Antibody Fv variants against bacterial 50S ribosomal protein L33

The target was bacterial 50S ribosomal protein L33: MIEFYDVKSRSKVKVPEANIVKKKTTRKTKSGATQTRYQFVAEYNGMKLFKFINEETFNKATDIKEGK

The starting Fv, numbered sequentially along each chain, was: VH: EVQLVESGGGLVQPGGSLRLSCAASGFTFSKFFMNWVRQAPGKGLEWVGEILSKAFDYTTHYAESVKGRFTISRDDSKNSLYLQMNSLKTEDTAVYYCARIELVFLLTDWEDRETSPWGQGTTVTVSS VL: DIVMTQTPLSLSVTPGQPASISCKSSQSVELSENNTFLNWVLQKPGQSPQRLIYEASNRSSGVPDRFSGSGSGTDFTLKISRVEAEDVGVYYCMQQFRLPTFGQGTKLEIK

Here is the predicted structure of the unmutated complex.
């Protein structure tokens, strides 16, 4: 179970890892630098919930499927 | 250019009603939560309420000071946000701002986090 | 409601000197170390508010790097490394963990 934020109720909720994917995204800034973001993305009551994570957490989450 | 423009402010007596509008342009309005924030003369900022996007069933939340008297709605086809104010009190006298205030971690498009636009405000005066 | 308490409420700074504003919340405004529901907003004289910092420490587009945010849990700080005349205005912290609430504001003046 991983803790997420549900904005409809403005409260913390717990989501089973089976309903979570981890996501890595990159972009180039206007200056040409590369930015990388890591997230958990959950399905919860017909909504997508998101949580920023760091690279260490992303790499250690080997039991969580990687999404796009 | 991202813009938010409020209208509908004016002078109204206590117990009266007023409807504010906010016209949005330069972004995909339907993707974002929208907020009303007010500022009484010489005072700080006070959050009034929000309406979430369609993805969150247009859920609304209100500050306790306005709950039951104010109603927030939106029309995504018109890129418009509304504030219906009923049973107005003198303490509701303020400049009312419409604002795009997001939980940045809910934004999947990175460029959307770069800005958080506010309108120029519309003045509501509740006075006898 | 989560109460946001700013200290000081007024700050007078010589140009080129640092400034620091404290914001304390009555309860935690964090989901995790990387998900902090704390923003800083500046209202310059005669202008609409503008966001400076989101998620405690990230500068919004166009905000000079002399502005920095830090903190976690209930204790947050906005720092200006070298105050300039254009920095005058009222600084608000604001939380979004529950129903959004603002601090009282800190008026920054040049002396």
């Amino acid at each position: 179970m991983i803790e997420f934020y549900d904005v409809k109720s403005r409260s913390k909720v717990k989501v089973p890892e089976a309903n979570i994917v981890k996501k890595k995204t990159t972009r180039k800034t206007k200056s040409g630098a590369t930015q990388t973001r890591y997230q958990f993305v959950a399905e919860y009551n017909g909504m997508k919930l998101f949580k920023f994570i760091n690279e260490e957490t992303f790499n250690k989450a080997t039991d969580i499927k990687e999404g796009k | 250019e991202v813009q938010l423009v409020e209208s509908g402010g004016g002078l109204v007596q206590p117990g009266g009603s007023l409807r504010l509008s906010c016209a949005a342009s330069g972004f995909t309005f339907s993707k974002f939560f929208m907020n009303w924030v007010r500022q009484a003369p010489g005072k700080g900022l006070e959050w009034v309420g929000e309406i979430l996007s369609k993805a969150f069933d247009y859920t609304t939340h209100y500050a306790e000071s306005v709950k039951g008297r104010f109603t927030i709605s939106r029309d995504d086809s018109k890129n418009s946000l509304y504030l219906q104010m009923n049973s107005l009190k003198t303490e509701d006298t303020a400049v009312y701002y419409c604002a795009r205030i997001e939980l940045v971690f809910l934004l999947t498009d990175w460029e959307d986090r770069e800005t958080s636009p506010w309108g120029q405000g519309t003045t509501v005066t509740v006075s006898s | 409601d989560i109460v946001m308490t700013q200290t000081p409420l007024s700050l007078s700074v010589t140009p080129g000197q640092p400034a620091s504003i404290s914001c304390k919340s009555s309860q935690s405004v964090e989901l995790s170390e990387n998900n902090t529901f704390l923003n800083w907003v500046l209202q310059k004289p005669g202008q609409s508010p503008q966001r400076l910092i989101y998620e405690a420490s990230n500068r919004s587009s166009g905000v000079p790097d002399r502005f920095s945010g830090s903190g976690s849990g209930t204790d947050f700080t906005l720092k200006i490394s070298r105050v300039e005349a254009e920095d005058v205005g009222v600084y608000y912290c604001m939380q979004q963990f529950r129903l959004p609430t603002f601090g009282q504001g800190t008026k920054l003046e040049i002396k």

Every structure and effect described here was computed, and none comes from a binding measurement.

1. Heavy-chain T108V, in CDR-H3, was predicted to be neutral. The threonine had rested against target F50, whereas the similarly sized valine only grazed target R27. Neither the hydroxyl nor that contact seemed essential, and the starting design remained the reference, the best so far.

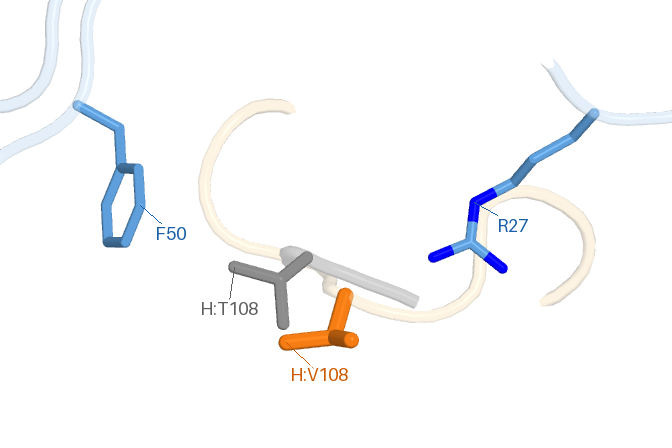
Heavy-chain T108V, with the old side chain in gray, the new one in orange, and target R27 and F50 in blue. Only one of the repeated predictions is pictured each time, with dashes for its possible hydrogen bonds; the discussion ignores those that don't recur across predictions.

2. Light-chain L31T and E55T left predicted binding unchanged and were not kept. In CDR-L1, the leucine had lain against target E3, F4, K12 and K51; the smaller threonine kept K12 and picked up Y5, which may have offset the losses. Position 55, in CDR-L2, made no lasting target contact with either side chain.

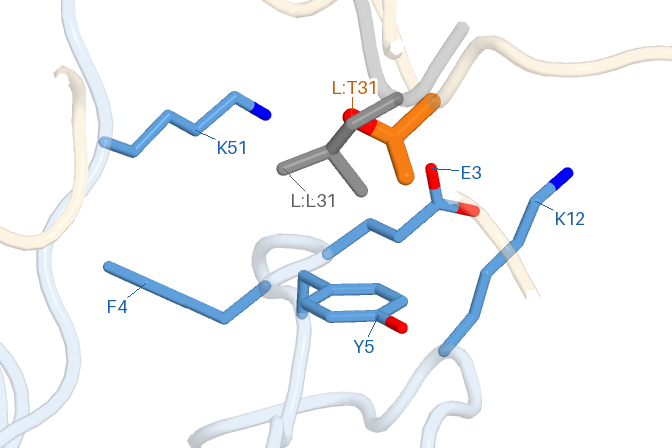
Light-chain L31T beside target E3, F4, Y5, K12 and K51.

3. With light-chain E30R and R98Q, the design ranked level with the reference, which stayed in place. Position 30 only brushed target K12, whatever its charge. Position 98, in CDR-L3, hydrogen-bonded to target R10 through its backbone, something glutamine did just as arginine had.

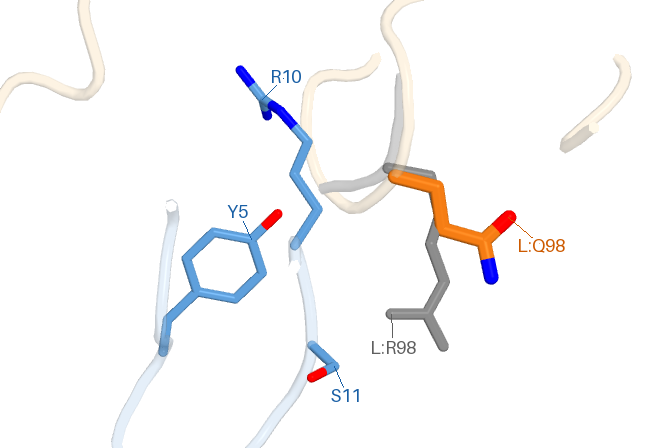
Light-chain R98Q with target Y5, R10 and S11.

4. Light-chain N35E and P100G were predicted to be neutral together and were left behind. The glutamate preserved the asparagine's hydrogen bond to the backbone of target F52 and added contact with K51, while the glycine gave up the proline's contact with target R10. These changes may have been minor, or may have cancelled.

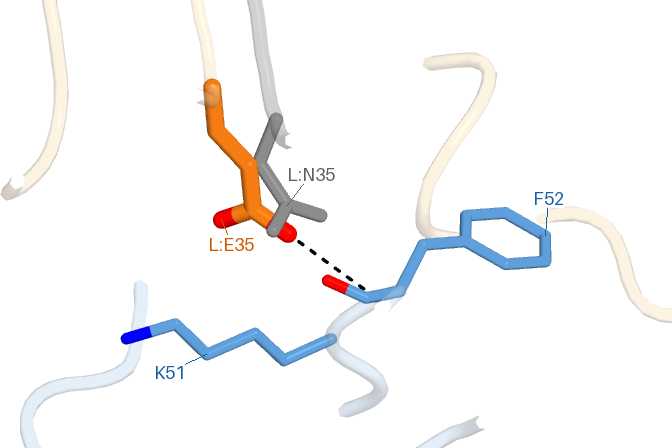
Light-chain N35E next to target K51 and F52.

5. Heavy-chain L103Y with light-chain L99A improved the modelled interface, and this design became the reference. The tyrosine met target Y5 and V7, as the leucine had, and its ring may have fitted that patch better. Light-chain position 99 still only skimmed target R10, but heavy-chain H61 now packed against that arginine and hydrogen-bonded to it. Neither mutation was tested alone.

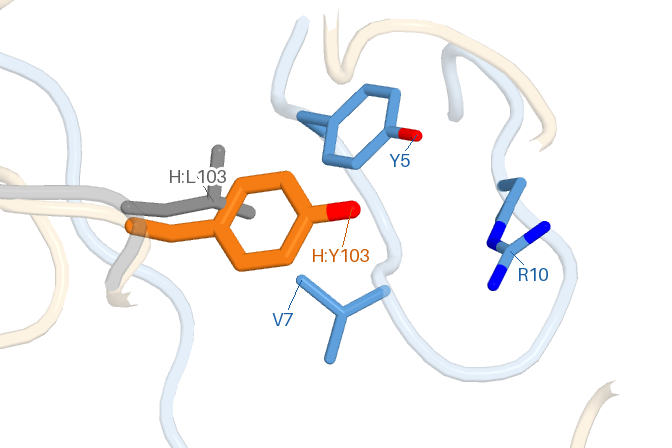
Heavy-chain L103Y with target Y5, V7 and R10.

6. Heavy-chain V104S ranked higher and was carried forward. Valine and serine both made only glancing contact with target F52, so the gain was probably indirect. Heavy-chain R113 gained a hydrogen bond to target T25 and contact with F52, and light-chain N34 reached target I53. A small polar residue may have let CDR-H3 settle differently.

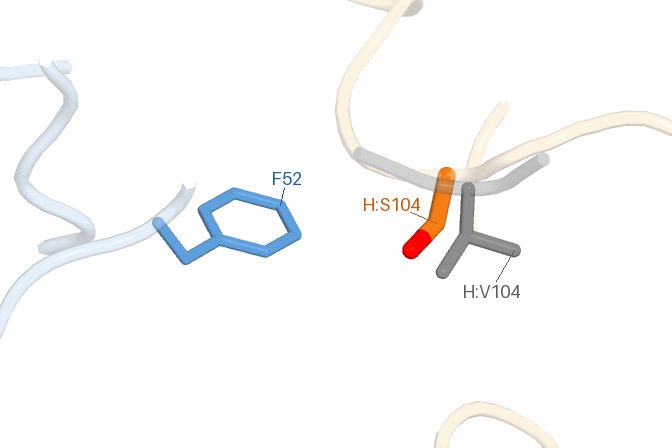
Heavy-chain V104S beside target F52.

7. Heavy-chain F105P and light-chain N34A were predicted to impair binding and were dropped. The phenylalanine had contacted target Y5, V7, F50 and F52, with a backbone hydrogen bond to Q39. Proline, which has neither an aromatic ring nor a backbone NH, kept only F52. The alanine lost most of the asparagine's contact with target F52 and I53, so either mutation could have contributed.

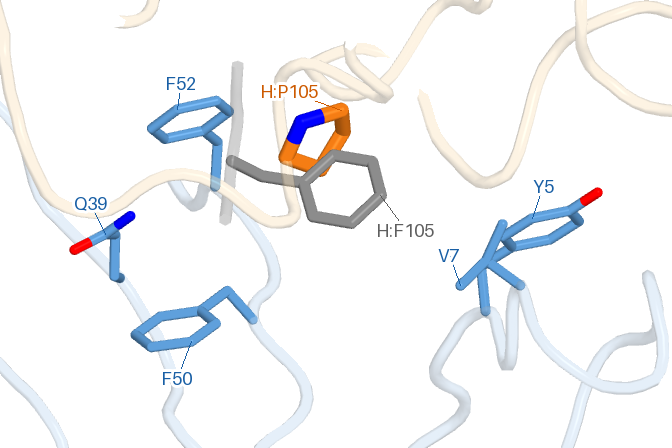
Heavy-chain F105P among target Y5, V7, Q39, F50 and F52.

8. Light-chain S32I with F97V ranked lower, leaving the reference as it was. The isoleucine lay against target Y5 and K51, where the serine had made little contact. The valine retained the backbone hydrogen bond to target Y5 but lost the phenylalanine's packing against Y5 and K12, a loss that may have outweighed the new contacts.

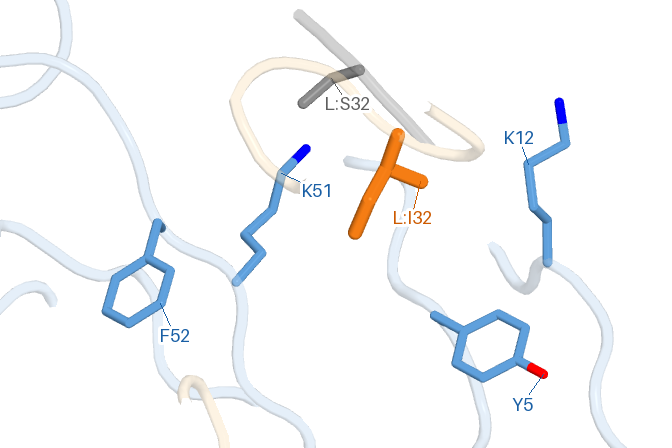
Light-chain S32I with target Y5, K12, K51 and F52.

9. Light-chain S32D and T36I were predicted to be beneficial, and both joined the reference. The aspartate turned a marginal contact with target K51 into a salt bridge, and heavy-chain S104 now rested on target F52. Light-chain position 36 had no stable target contact before or after, making the charge pair the likelier explanation, although it was not isolated.

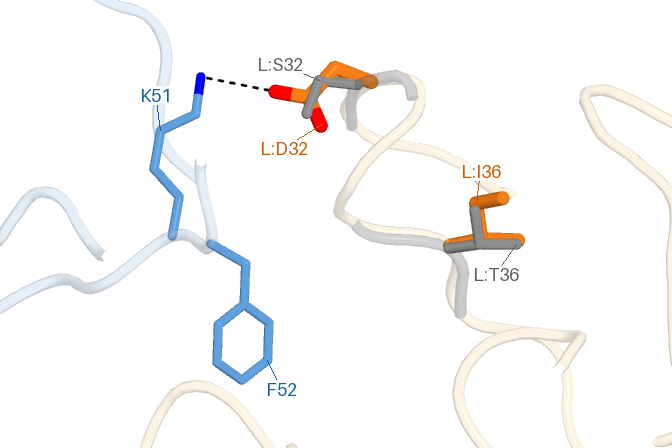
Light-chain S32D and T36I, shown with target K51 and F52.

10. With heavy-chain Y103I and light-chain N35M, the modelled interface deteriorated sharply, and neither was kept. The isoleucine held on to target V7 but lost Y5. The methionine, lacking asparagine's amide, kept target K51 but lost both the packing against F52 and the hydrogen bond to its backbone. Heavy-chain F105 also lost its backbone bond to target Q39.

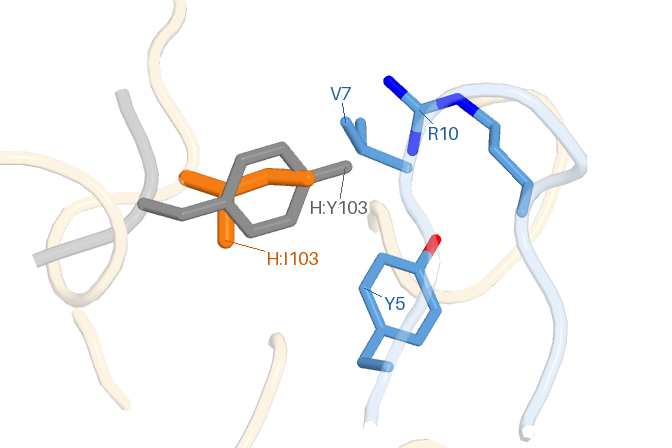
Heavy-chain Y103I with target Y5, V7 and R10.

11. Heavy-chain S104R and light-chain L31F greatly reduced predicted binding and were set aside. Local changes were modest: the arginine still touched target F52, and the phenylalanine exchanged target K51 for Y5. However, heavy-chain R113 lost target T25 and F52, and heavy-chain E114 lost its salt bridge to target R27. Added bulk or charge may have displaced CDR-H3.

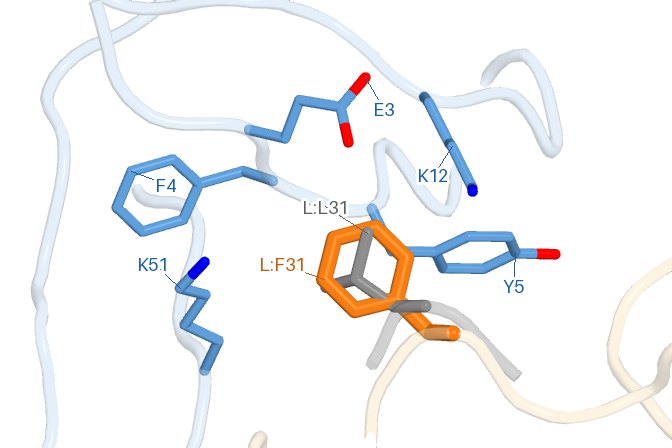
Light-chain L31F among target E3, F4, Y5, K12 and K51.

12. Light-chain Q96H and F97I ranked about the same as the reference, which was retained. Position 96 stayed at the fringe of the interface. The isoleucine lost target K12 but kept both the packing and the backbone hydrogen bond with Y5, suggesting that Y5 was the more important partner. Heavy-chain R113 lost its bond to target T25 without evident cost.

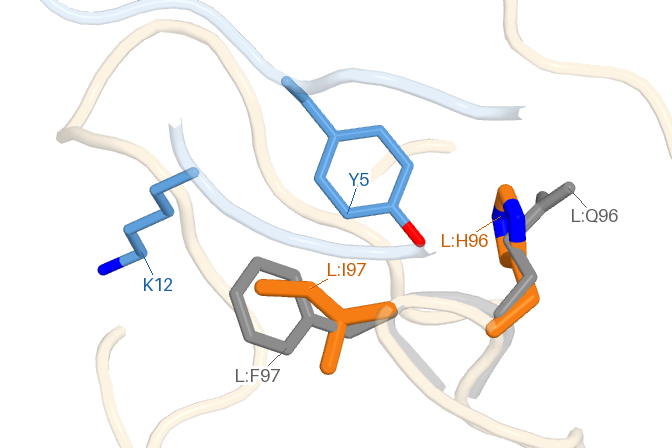
Light-chain F97I and Q96H beside target Y5 and K12.

13. Light-chain L31N with F97L was predicted to be strongly deleterious and was discarded. The asparagine hydrogen-bonded to the backbone of target F52 but abandoned E3, F4, K12 and K51. The leucine at 97 lost target K12 and the backbone bond to Y5, which it now scarcely reached. Heavy-chain contacts with target K8 and the salt bridge to R10 were lost too, suggesting a wider shift.

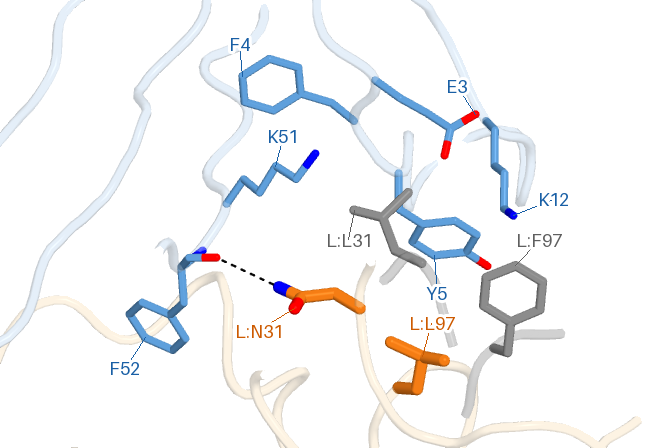
Light-chain L31N and F97L with target E3, F4, Y5, K12, K51 and F52.

14. The design with heavy-chain S104I and F105Y ranked lower, so the reference stood. The isoleucine still met target F52, and the tyrosine kept target F50, F52 and the backbone bond to Q39, but lost V7. Heavy-chain R113 left target T25 and F52 and sat near the like-charged R27. This partly reversed the changes seen with V104S, hinting that bulk at 104 was unwelcome.

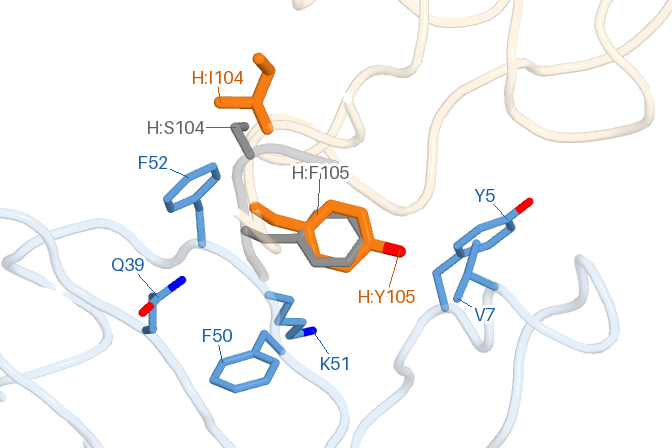
Heavy-chain F105Y and S104I with target Y5, V7, Q39, F50, K51 and F52.

15. Light-chain D32Y and N35E were predicted to impair binding severely and were not adopted. The tyrosine touched target E3 but could not replace the salt bridge to K51. The glutamate kept the bond to the backbone of target F52 but lost the packing against K51 and F52. Since N35E had been tolerated in design 4, albeit in another background, suspicion fell mainly on D32Y.

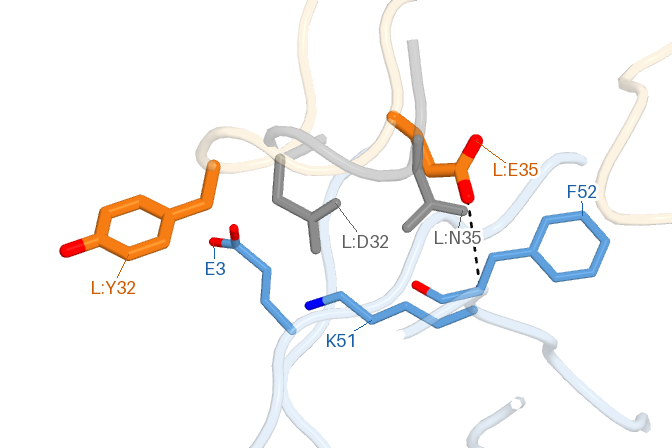
Light-chain N35E and D32Y near target E3, K51 and F52.

Design 9 was the best overall, ranking far above the start with a confidently predicted interface. It carried heavy-chain L103Y and V104S and light-chain S32D, T36I and L99A.

Its sequence was: VH: EVQLVESGGGLVQPGGSLRLSCAASGFTFSKFFMNWVRQAPGKGLEWVGEILSKAFDYTTHYAESVKGRFTISRDDSKNSLYLQMNSLKTEDTAVYYCARIEYSFLLTDWEDRETSPWGQGTTVTVSS VL: DIVMTQTPLSLSVTPGQPASISCKSSQSVELDENNIFLNWVLQKPGQSPQRLIYEASNRSSGVPDRFSGSGSGTDFTLKISRVEAEDVGVYYCMQQFRAPTFGQGTKLEIK

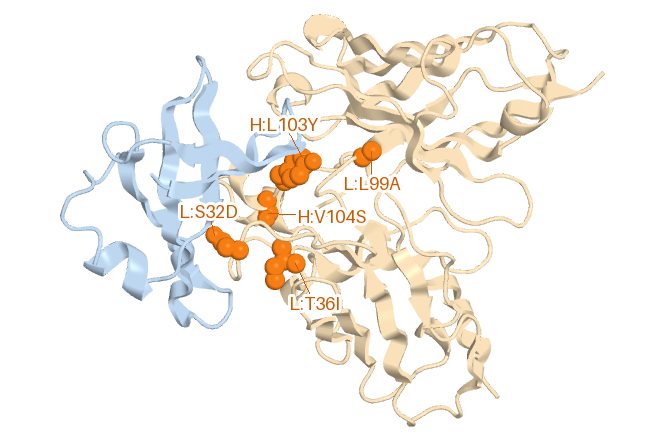
The final complex, with the target in pale blue, the Fv in pale orange, and side chains that differ from the start as orange spheres.

What did this target want from a binder? The predictions favored aromatic cover for its hydrophobic Y5, V7, F50 and F52, from tyrosine at heavy-chain 103 and phenylalanine at 105, with a small serine between them. That serine was the only gain isolated by a single mutation. In the light chain, they favored aspartate at 32 facing target K51, a side chain at 35 able to hydrogen-bond to the backbone of target F52, and phenylalanine or isoleucine at 97 against target Y5. Leucine or threonine served at light-chain 31.

Around this core, heavy-chain E50, D57 and E114 paired with target R10, K8 and R27, respectively, and heavy-chain W110 lay across target residues 25 to 27 and 35 to 37, though these four binder positions were never varied.

On the evidence of paired mutations only, the predictions disfavored isoleucine at heavy-chain 103, bulk at 104, and proline or tyrosine at 105. In the light chain, they disfavored phenylalanine or asparagine at 31, large uncharged residues at 32, alanine at 34, methionine at 35, and valine or leucine at 97.